A histidine sits in the middle of this site, the first of the two in the HExxH motif typical of zinc metalloproteases. The target is a SprT-like domain-containing protein, and around that histidine it presents helices, a short strand and a glycine-containing loop. The binder is a nanobody.

Target sequence: MLYLETTGYNYSQRRCEDIVLWFVAKYLPRHKLDITVNHRGLLREGVYGWCTVQDCDHRPRAFEIELHNRMDPILYTQTLLHELWHVYQHVKGNLKDKGSKRFWKGTDYSLADYSNQPWELEAMEMEIKLYHCYIGLGPESHGKGTPFPNRLTSS

Starting nanobody: QVQLQESGGGLVQAGGSLRLSCAASGSLSSYLGSGWYRQAPGKEREFVATILSNGKTLYADSVKGRFTISRDNAKNTVYLQMNSLKPEDTAVYYCAVRGPGDGGRYSRFIYWGQGTQVTVSS

Predicted structure:
């Protein structure tokens, strides 16, 4: 069961909902999740997106995703899928926060530079792969796009 | 903020080859990945290839086996070797780098080049 809330400005609510519902149905179909996707200006913070655990326990199931507003559709979709992959990493227990420390598969990577963070490397790879799957494996020269799952809404 | 300059585009006959270059103003080894997207007239921009900071490469299915991405960290340059070119490869090719934002320590920015035209005639 997925509780999904979308907020903010200068975004497509339908695009956001379609991507999140597709992702959860395909990769996290058996989890009870609470996801908020907030859209605001993020350029001063030096990012296009954030993923933050909201319930702060050892089995996180509540997340906030923040996305920069005013992104073109490809950048928006890749950024949202990147942050959704962080949800996946947390839910599966591969990525864990404990105070100021961050663990990857049980190892403390808190001091790793951005380009050496294994969760970011995985998310970069997956945003590309997930984007390709979401849009039906590329340009219109491939058959029809992948059907979207039915929307899931509940708490 | 990183600046990206593409070069190597042009007109080529089908079956031919081109090598695209993208020179970066900053160290490419500090970014998660660098790569190429393309946009044909009337179509959405699409992924072509990327090379990640750990050396892993990813390709769109439509170019796999024909295109090869590589990186020269000493020159801060990423290359796209395009072989067996087809008319459907005709597009503007954009260099893209995923990495730190302007002045930020935490970033999931994509920086784009201005694009270089590749035209493949039959």
């Amino acid at each position: 069961m997925l509780y999904l809330e979308t907020t903010g400005y200068n975004y497509s609510q339908r695009r956001c909902e379609d991507i999140v519902l597709w992702f959860v149905a395909k990769y996290l179909p058996r989890h009870k999740l609470d996801i908020t996707v907030n859209h605001r200006g993020l350029l001063r913070e030096g990012v296009y997106g954030w993923c933050t655990v909201q319930d702060c326990d050892h089995r996180p199931r509540a997340f906030e995703i923040e996305l920069h507003n005013r992104m073109d559709p490809i950048l928006y979709t890749q950024t949202l899928l990147h942050e959704l992959w962080h949800v996946y990493q947390h839910v599966k227990g591969n990525l864990k926060d404990k105070g100021s420390k961050r663990f990857w598969k049980g190892t403390d990577y808190s001091l790793a530079d951005y380009s050496n963070q294994p969760w970011e490397l995985e998310a970069m790879e997956m945003e590309i792969k997930l984007y390709h799957c979401y849009i039906g494996l590329g340009p219109e020269s491939h058959g029809k796009g992948t059907p979207f799952p039915n929307r899931l809404t509940s708490s | 903020q990183v600046q990206l300059q593409e070069s190597g585009g042009g007109l080529v006959q089908a079956g031919g080859s081109l090598r695209l270059s993208c020179a970066a103003s900053g160290s490419l080894s500090s970014y998660l990945g660098s790569g190429w997207y393309r946009q044909a007239p009337g179509k959405e921009r699409e992924f072509v290839a990327t090379i990640l900071s750990n050396g892993k490469t990813l390709y769109a299915d439509s170019v796999k086996g024909r295109f090869t991405i590589s990186r020269d960290n000493a020159k801060n340059t990423v290359y796209l070797q395009m072989n067996s070119l087809k008319p459907e490869d005709t597009a503007v090719y954009y260099c893209a780098v995923r990495g730190p934002g302007d002045g930020g320590r935490y970033s999931r920015f994509i920086y784009w080049g201005q694009g270089t035209q590749v035209t493949v005639s039959s």

Numbering runs sequentially along each chain, with no antibody scheme. Every structure and binding outcome here is a prediction, with no experimental measurement behind it.

At the start, R108 of the binder's CDR3 reaches that histidine, target H82, while its neighbour F109 lies across the target's L43 to Y48 stretch. CDR1, CDR2 and framework F47 cover the target helix carrying M124, E125 and I128. Each mutant is built on the running best and compared with it.

Bottom line on S30N, S53H and I110L together: much poorer predicted binding. Beforehand, binder S30 grazes target S115, binder S53 hydrogen-bonds to that residue's backbone, and binder I110 rests against target L75. The mutant cannot be placed reliably, so there are no new contacts to read. Histidine may be too bulky to replace the serine, but the three effects cannot be separated. The starting design stays.

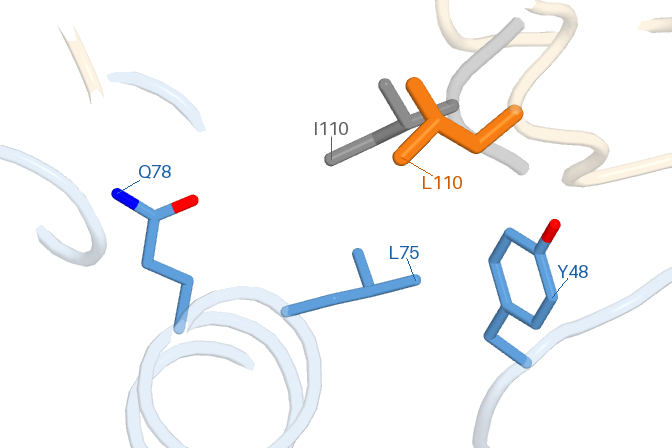
I110L near target Y48, L75 and Q78, with the old side chain gray, the new one orange and target residues blue. Dashes in these pictures mark polar contacts in a single prediction; a bond that most other predictions lack is treated as absent in the text.

The binder with D102R and F109M is a comparable hit to the running best in the model. Binder D102 has no steady partner, whereas the arginine hydrogen-bonds to the backbone of target R44. Methionine covers the same target residues as the phenylalanine (L43, G46, V47 and Y48), suggesting that this patch accepts another large hydrophobic side chain. Neither substitution is kept.

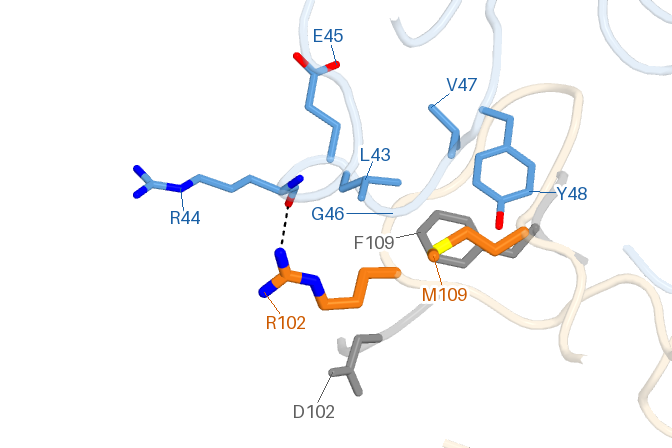
F109M and D102R beside the target stretch from L43 to Y48.

When you put L52I, D102P and R105P into the binder, predicted affinity rises, and this mutant becomes the running best. In CDR2, isoleucine keeps the leucine's contact with target M124 and adds E125. In CDR3, two charged residues without steady partners give way to prolines, P102 leaning on target G46 and P105 just brushing target Y114. Binder R108 also gains a main-chain hydrogen bond with target Y48. The prolines may steady the loop, though this mutant alone cannot apportion credit.

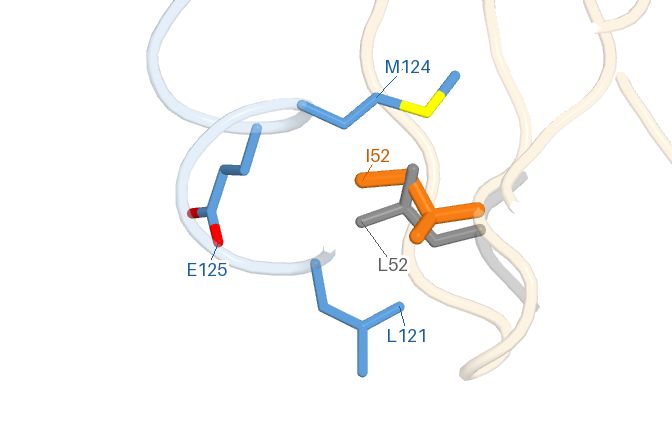
L52I with target L121, M124 and E125.

Where S34T and T50V are made, the modelled affinity climbs, and both are carried forward. Binder position 34 has no steady target contact as either residue. Binder T50 sits against target I128, while the valine only skims I128 and M124, so the direct contacts hardly explain the gain. It may be indirect, since binder N54 now meets target L121 and binder S107 meets target V47.

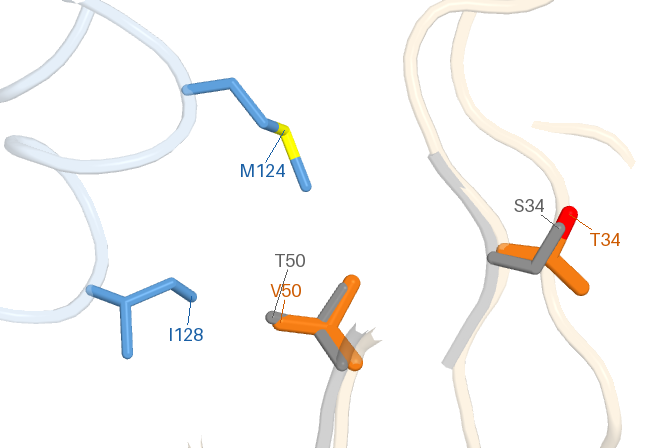
T50V and S34T with target M124 and I128.

So, the mutant with L32F and Y106F versus the running best: it is predicted to bind far more weakly, and is dropped. Binder L32 nestles among target Y114, E120, L121 and M124, and binder Y106 by now lies against target Q117. No trustworthy docked structure emerges for the mutant. I suspect a ring is too large for the leucine's niche, but losing the tyrosine hydroxyl could also contribute.

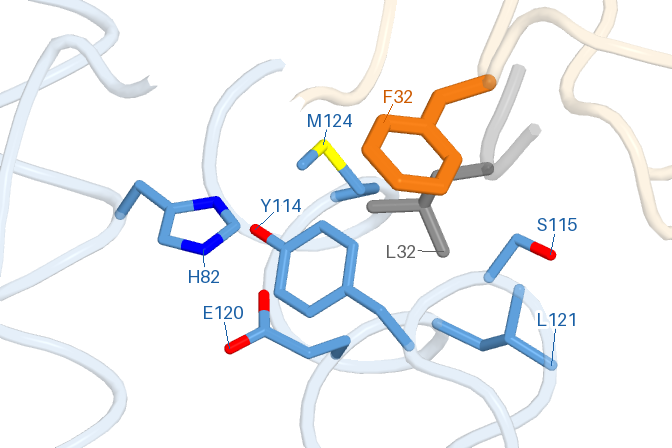
L32F amid target Y114, E120, L121 and M124.

A quick pass on Y106L: it seems to hurt predicted binding. The tyrosine's contact with target Q117 goes, and the leucine makes only glancing contact with target G46, V47 and W50. A salt bridge from binder R45 to target D72 disappears too. The shorter side chain probably cannot span the gap as the ring does, and tyrosine stays.

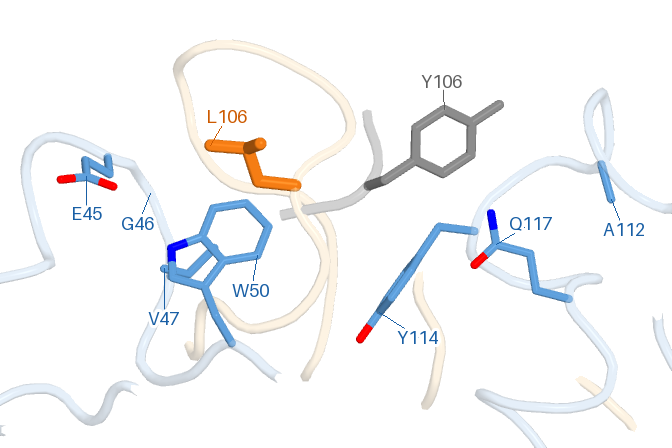
Y106L with target G46, V47, W50 and Q117.

Bottom line on the reversion I52L: poorer computed binding. Leucine keeps target M124 but lets go of E125, and the main-chain bond from binder R108 to target Y48 is lost. This isolates one of the earlier three substitutions and shows that isoleucine, which is retained, contributes in its own right. The two are isomers, so the preference presumably reflects how branching nearer the backbone fits this helix face.

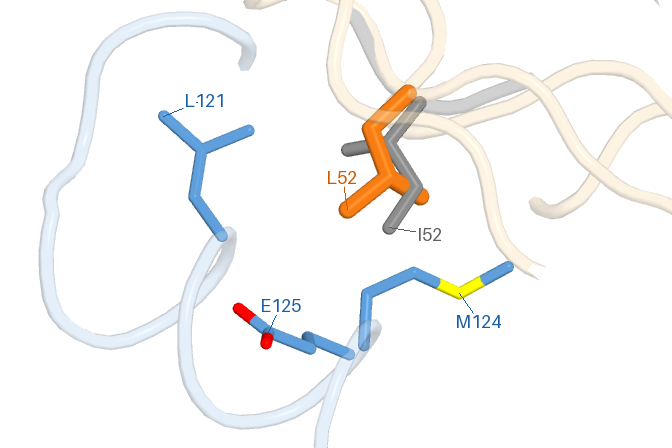
I52L against target L121, M124 and E125.

The binder with P100L comes out as a far weaker predicted hit than the running best. Both side chains touch target Y114, so that contact does not explain the drop. Further away, binder Y106 leaves target Q117 and binder R45 loses its salt bridge to target D72. Proline restricts the backbone, and my reading is that it holds CDR3 in a useful shape. It remains in place.

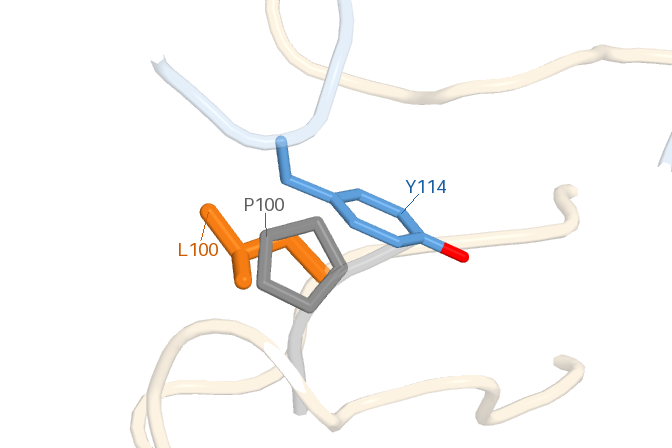
P100L next to target Y114.

When you put R108L into the binder, predicted affinity rises sharply, giving a new running best. The arginine looks well provided for, with salt bridges to target E83 and E120 and hydrogen bonds to target H82 and H86. Leucine gives those up, settles against target T79 and H82, and pairs its main chain with target G49 as well as Y48. Binder R98 also gains a hydrogen bond to target T79, and binder S107 one to target Y114.

Burying a charge means stripping off its water, and the arginine's partners may not repay that cost. A compact hydrophobic residue avoids the penalty and perhaps lets the backbone lie better along the target strand.

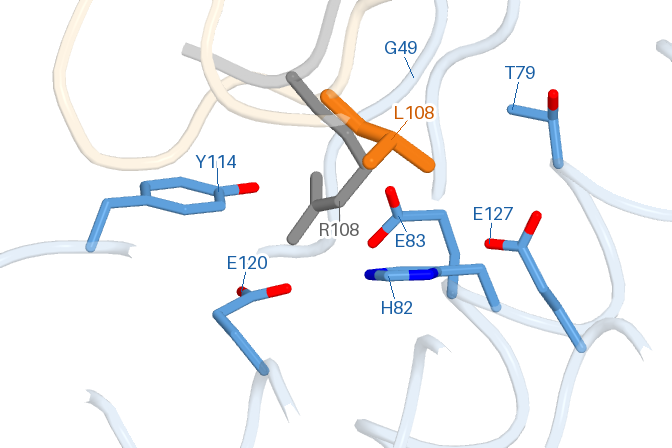
R108L among target G49, T79, H82, E83 and E120.

Where S53Y, L58R and S107E are made, expected affinity slips a long way, and the mutant is discarded. In the running best, binder S53 hydrogen-bonds to the backbone of target S115, binder L58 covers target E125 and I128, and binder S107 tucks against target V47. The mutant has no dependable pose. Enlarging two closely fitted serines could cause crowding, and arginine puts a charge near target K129, but these remain guesses.

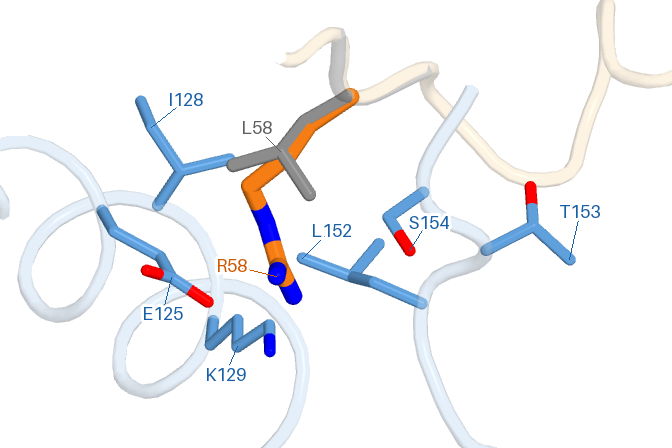
L58R, with the mutant laid onto the earlier design's pose, near target E125, I128 and K129.

So, Y59F, R98Y and L108F versus the running best: the mutant binds much more weakly in the model, and is not kept. Tyrosine at 98 still touches target M124 but forfeits the arginine's salt bridge to target E127 and hydrogen bond to target T79. Binder F108 keeps the leucine's contacts and adds packing with target Y48 and E127. Binder position 59, previously unengaged, grazes target L152 and T153. The extra packing apparently fails to offset the lost polar bonds, or itself reflects crowding.

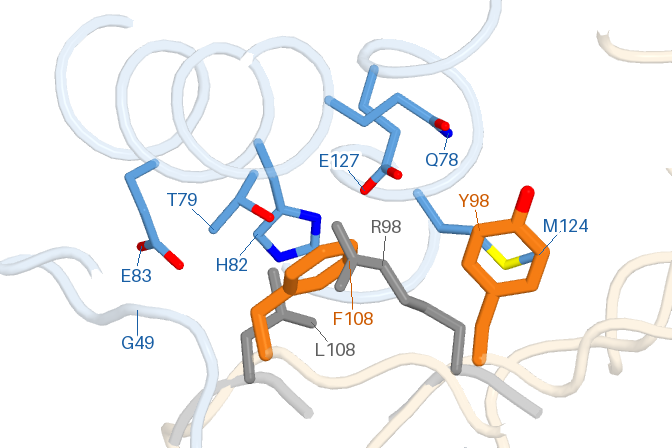
L108F and R98Y with target T79, H82, M124 and E127.

A quick pass on R98S, P102H and F109T: they seem to hurt predicted binding badly, and none is adopted. Serine at 98 likewise loses target E127 and T79. Threonine at 109 trades the phenylalanine's broad hydrophobic cover for a hydrogen bond to the backbone of target G46. Histidine at 102 keeps the proline's contact with target G46 and adds E45. The first two losses are plausible causes, though removing a proline may matter too.

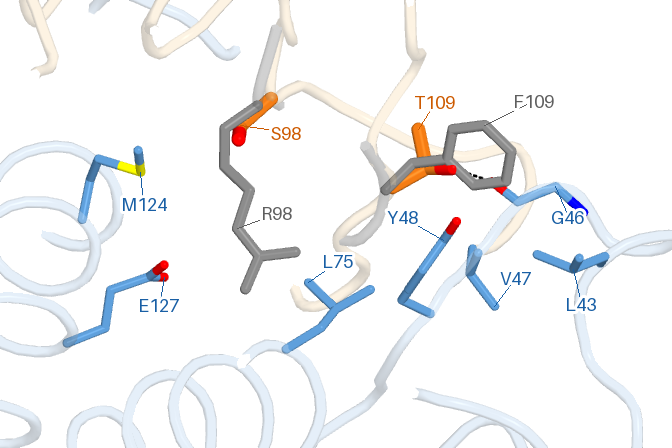
F109T and R98S with target L43, G46, V47, Y48, M124 and E127.

Bottom line on G103L with L108F: far poorer modelled binding, so the running best stands. Binder G103 makes main-chain hydrogen bonds with target E45 and G46, whereas leucine merely leans on E45, perhaps unable to adopt glycine's backbone angles. This time F108 loses the main-chain bond to target G49, and binder R98 releases target T79. Both mutants carrying F108 fare badly, but neither tests it alone.

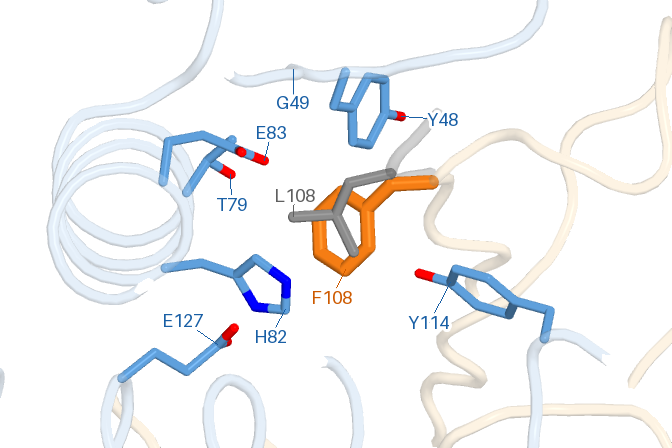
L108F with target Y48, G49, T79 and H82.

The binder with S29T is predicted to be on a par with the running best. This CDR1 position hydrogen-bonds to target S115 through its own backbone both before and after, so an added methyl group plausibly has little to change. Serine is retained.

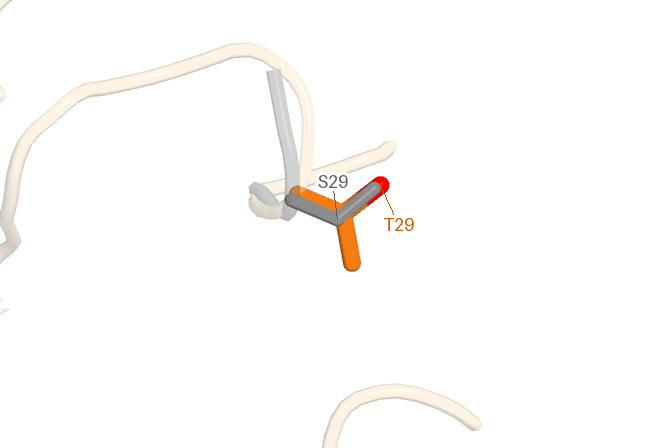
S29T, with no target residue close enough to be drawn.

When you put P100L, G101A and S107N into the binder, computed affinity falls steeply. Leucine keeps target Y114 and adds E120, while alanine, like glycine, only skims the target loop. Asparagine keeps target V47 and adds W50, but the backbone hydrogen bond to target Y114 is gone, and binder P102 comes off target G46. The mutant is set aside. P100L was costly alone, so a reshaped CDR3 is a reasonable explanation.

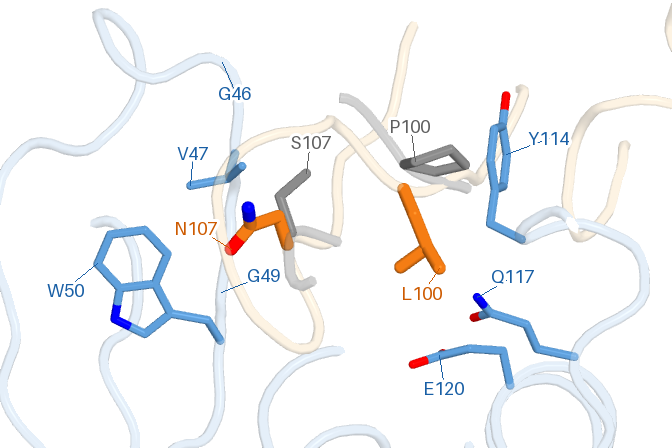
S107N and P100L with target V47, W50, Y114 and E120.

Where I110P is made, predicted affinity drops heavily, and isoleucine stays. It bridges target Y48 and L75, whereas proline reaches only Y48. The nanobody's pose shifts, with binder D61 losing target H132 and binder G103 losing its bond to target E45. Proline is at home elsewhere in this loop, but here it probably offers too little reach or imposes an unsuitable backbone.

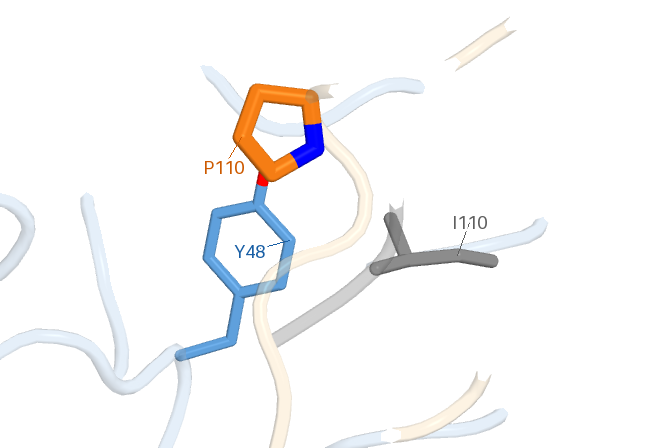
I110P beside target Y48, with the old binder laid onto the new pose.

So, the S30N mutant versus the running best: they are expected to bind about the same, and serine stays. Either residue only brushes target S115. That hints that the first mutant's collapse came from S53H, I110L or both, although the surrounding sequence has since changed.

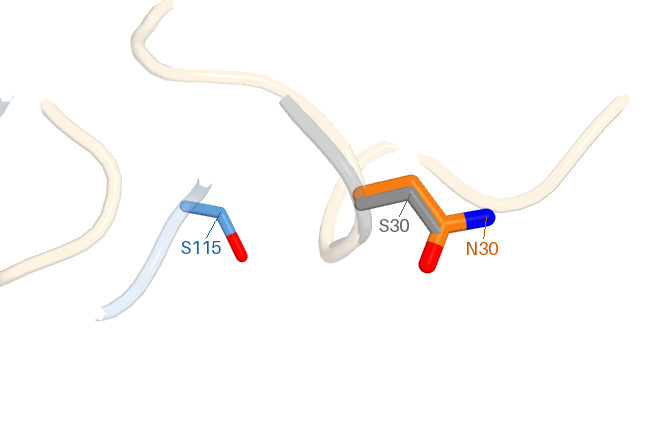
S30N next to target S115.

The best design overall carries S34T, T50V, L52I, D102P, R105P and R108L. It is predicted to bind far better than the starting nanobody, and its interface is modelled with confidence.

Final sequence: QVQLQESGGGLVQAGGSLRLSCAASGSLSSYLGTGWYRQAPGKEREFVAVIISNGKTLYADSVKGRFTISRDNAKNTVYLQMNSLKPEDTAVYYCAVRGPGPGGPYSLFIYWGQGTQVTVSS

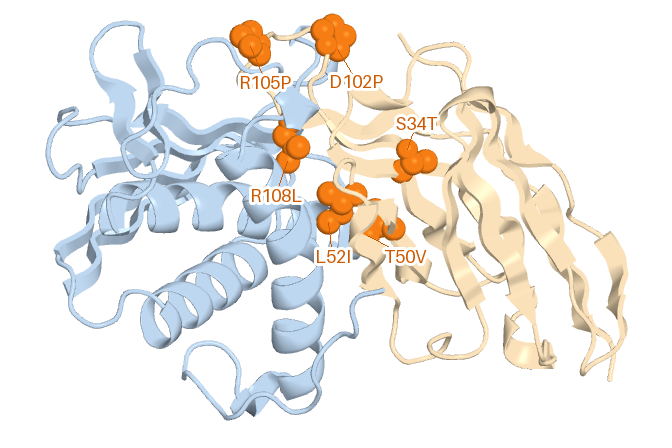
The whole final complex, with the target pale blue, the binder pale orange and the side chains that differ from the start as orange spheres.

For this target, the predictions favor a CDR3 that pairs its backbone with the target's E45 to G49 segment and sets hydrophobic side chains alongside. Binder position 108 does much better with leucine than arginine against target T79 and H82, despite the nearby glutamates. Position 109 suits a large hydrophobic residue, phenylalanine or perhaps methionine, and 110 suits an isoleucine spanning target Y48 and L75. Proline at 100 and tyrosine at 106 each beat leucine. The case for binder G103, S107, the prolines at 102 and 105, and R98 with its salt bridge to target E127 rests on combined substitutions.

Along the target's M124 to I128 helix, the models prefer isoleucine to leucine at binder position 52, with L32, F47 and L58 supplying further hydrophobic cover, a small S53 bonding to target S115, and T34 and V50 helping as a pair. Binder positions 29 and 30 tolerate conservative changes. The predictions argue against proline at 110 and, more tentatively, against rings at 32 or 108, bulk at 53, 103 or 107, and a small polar residue at 109.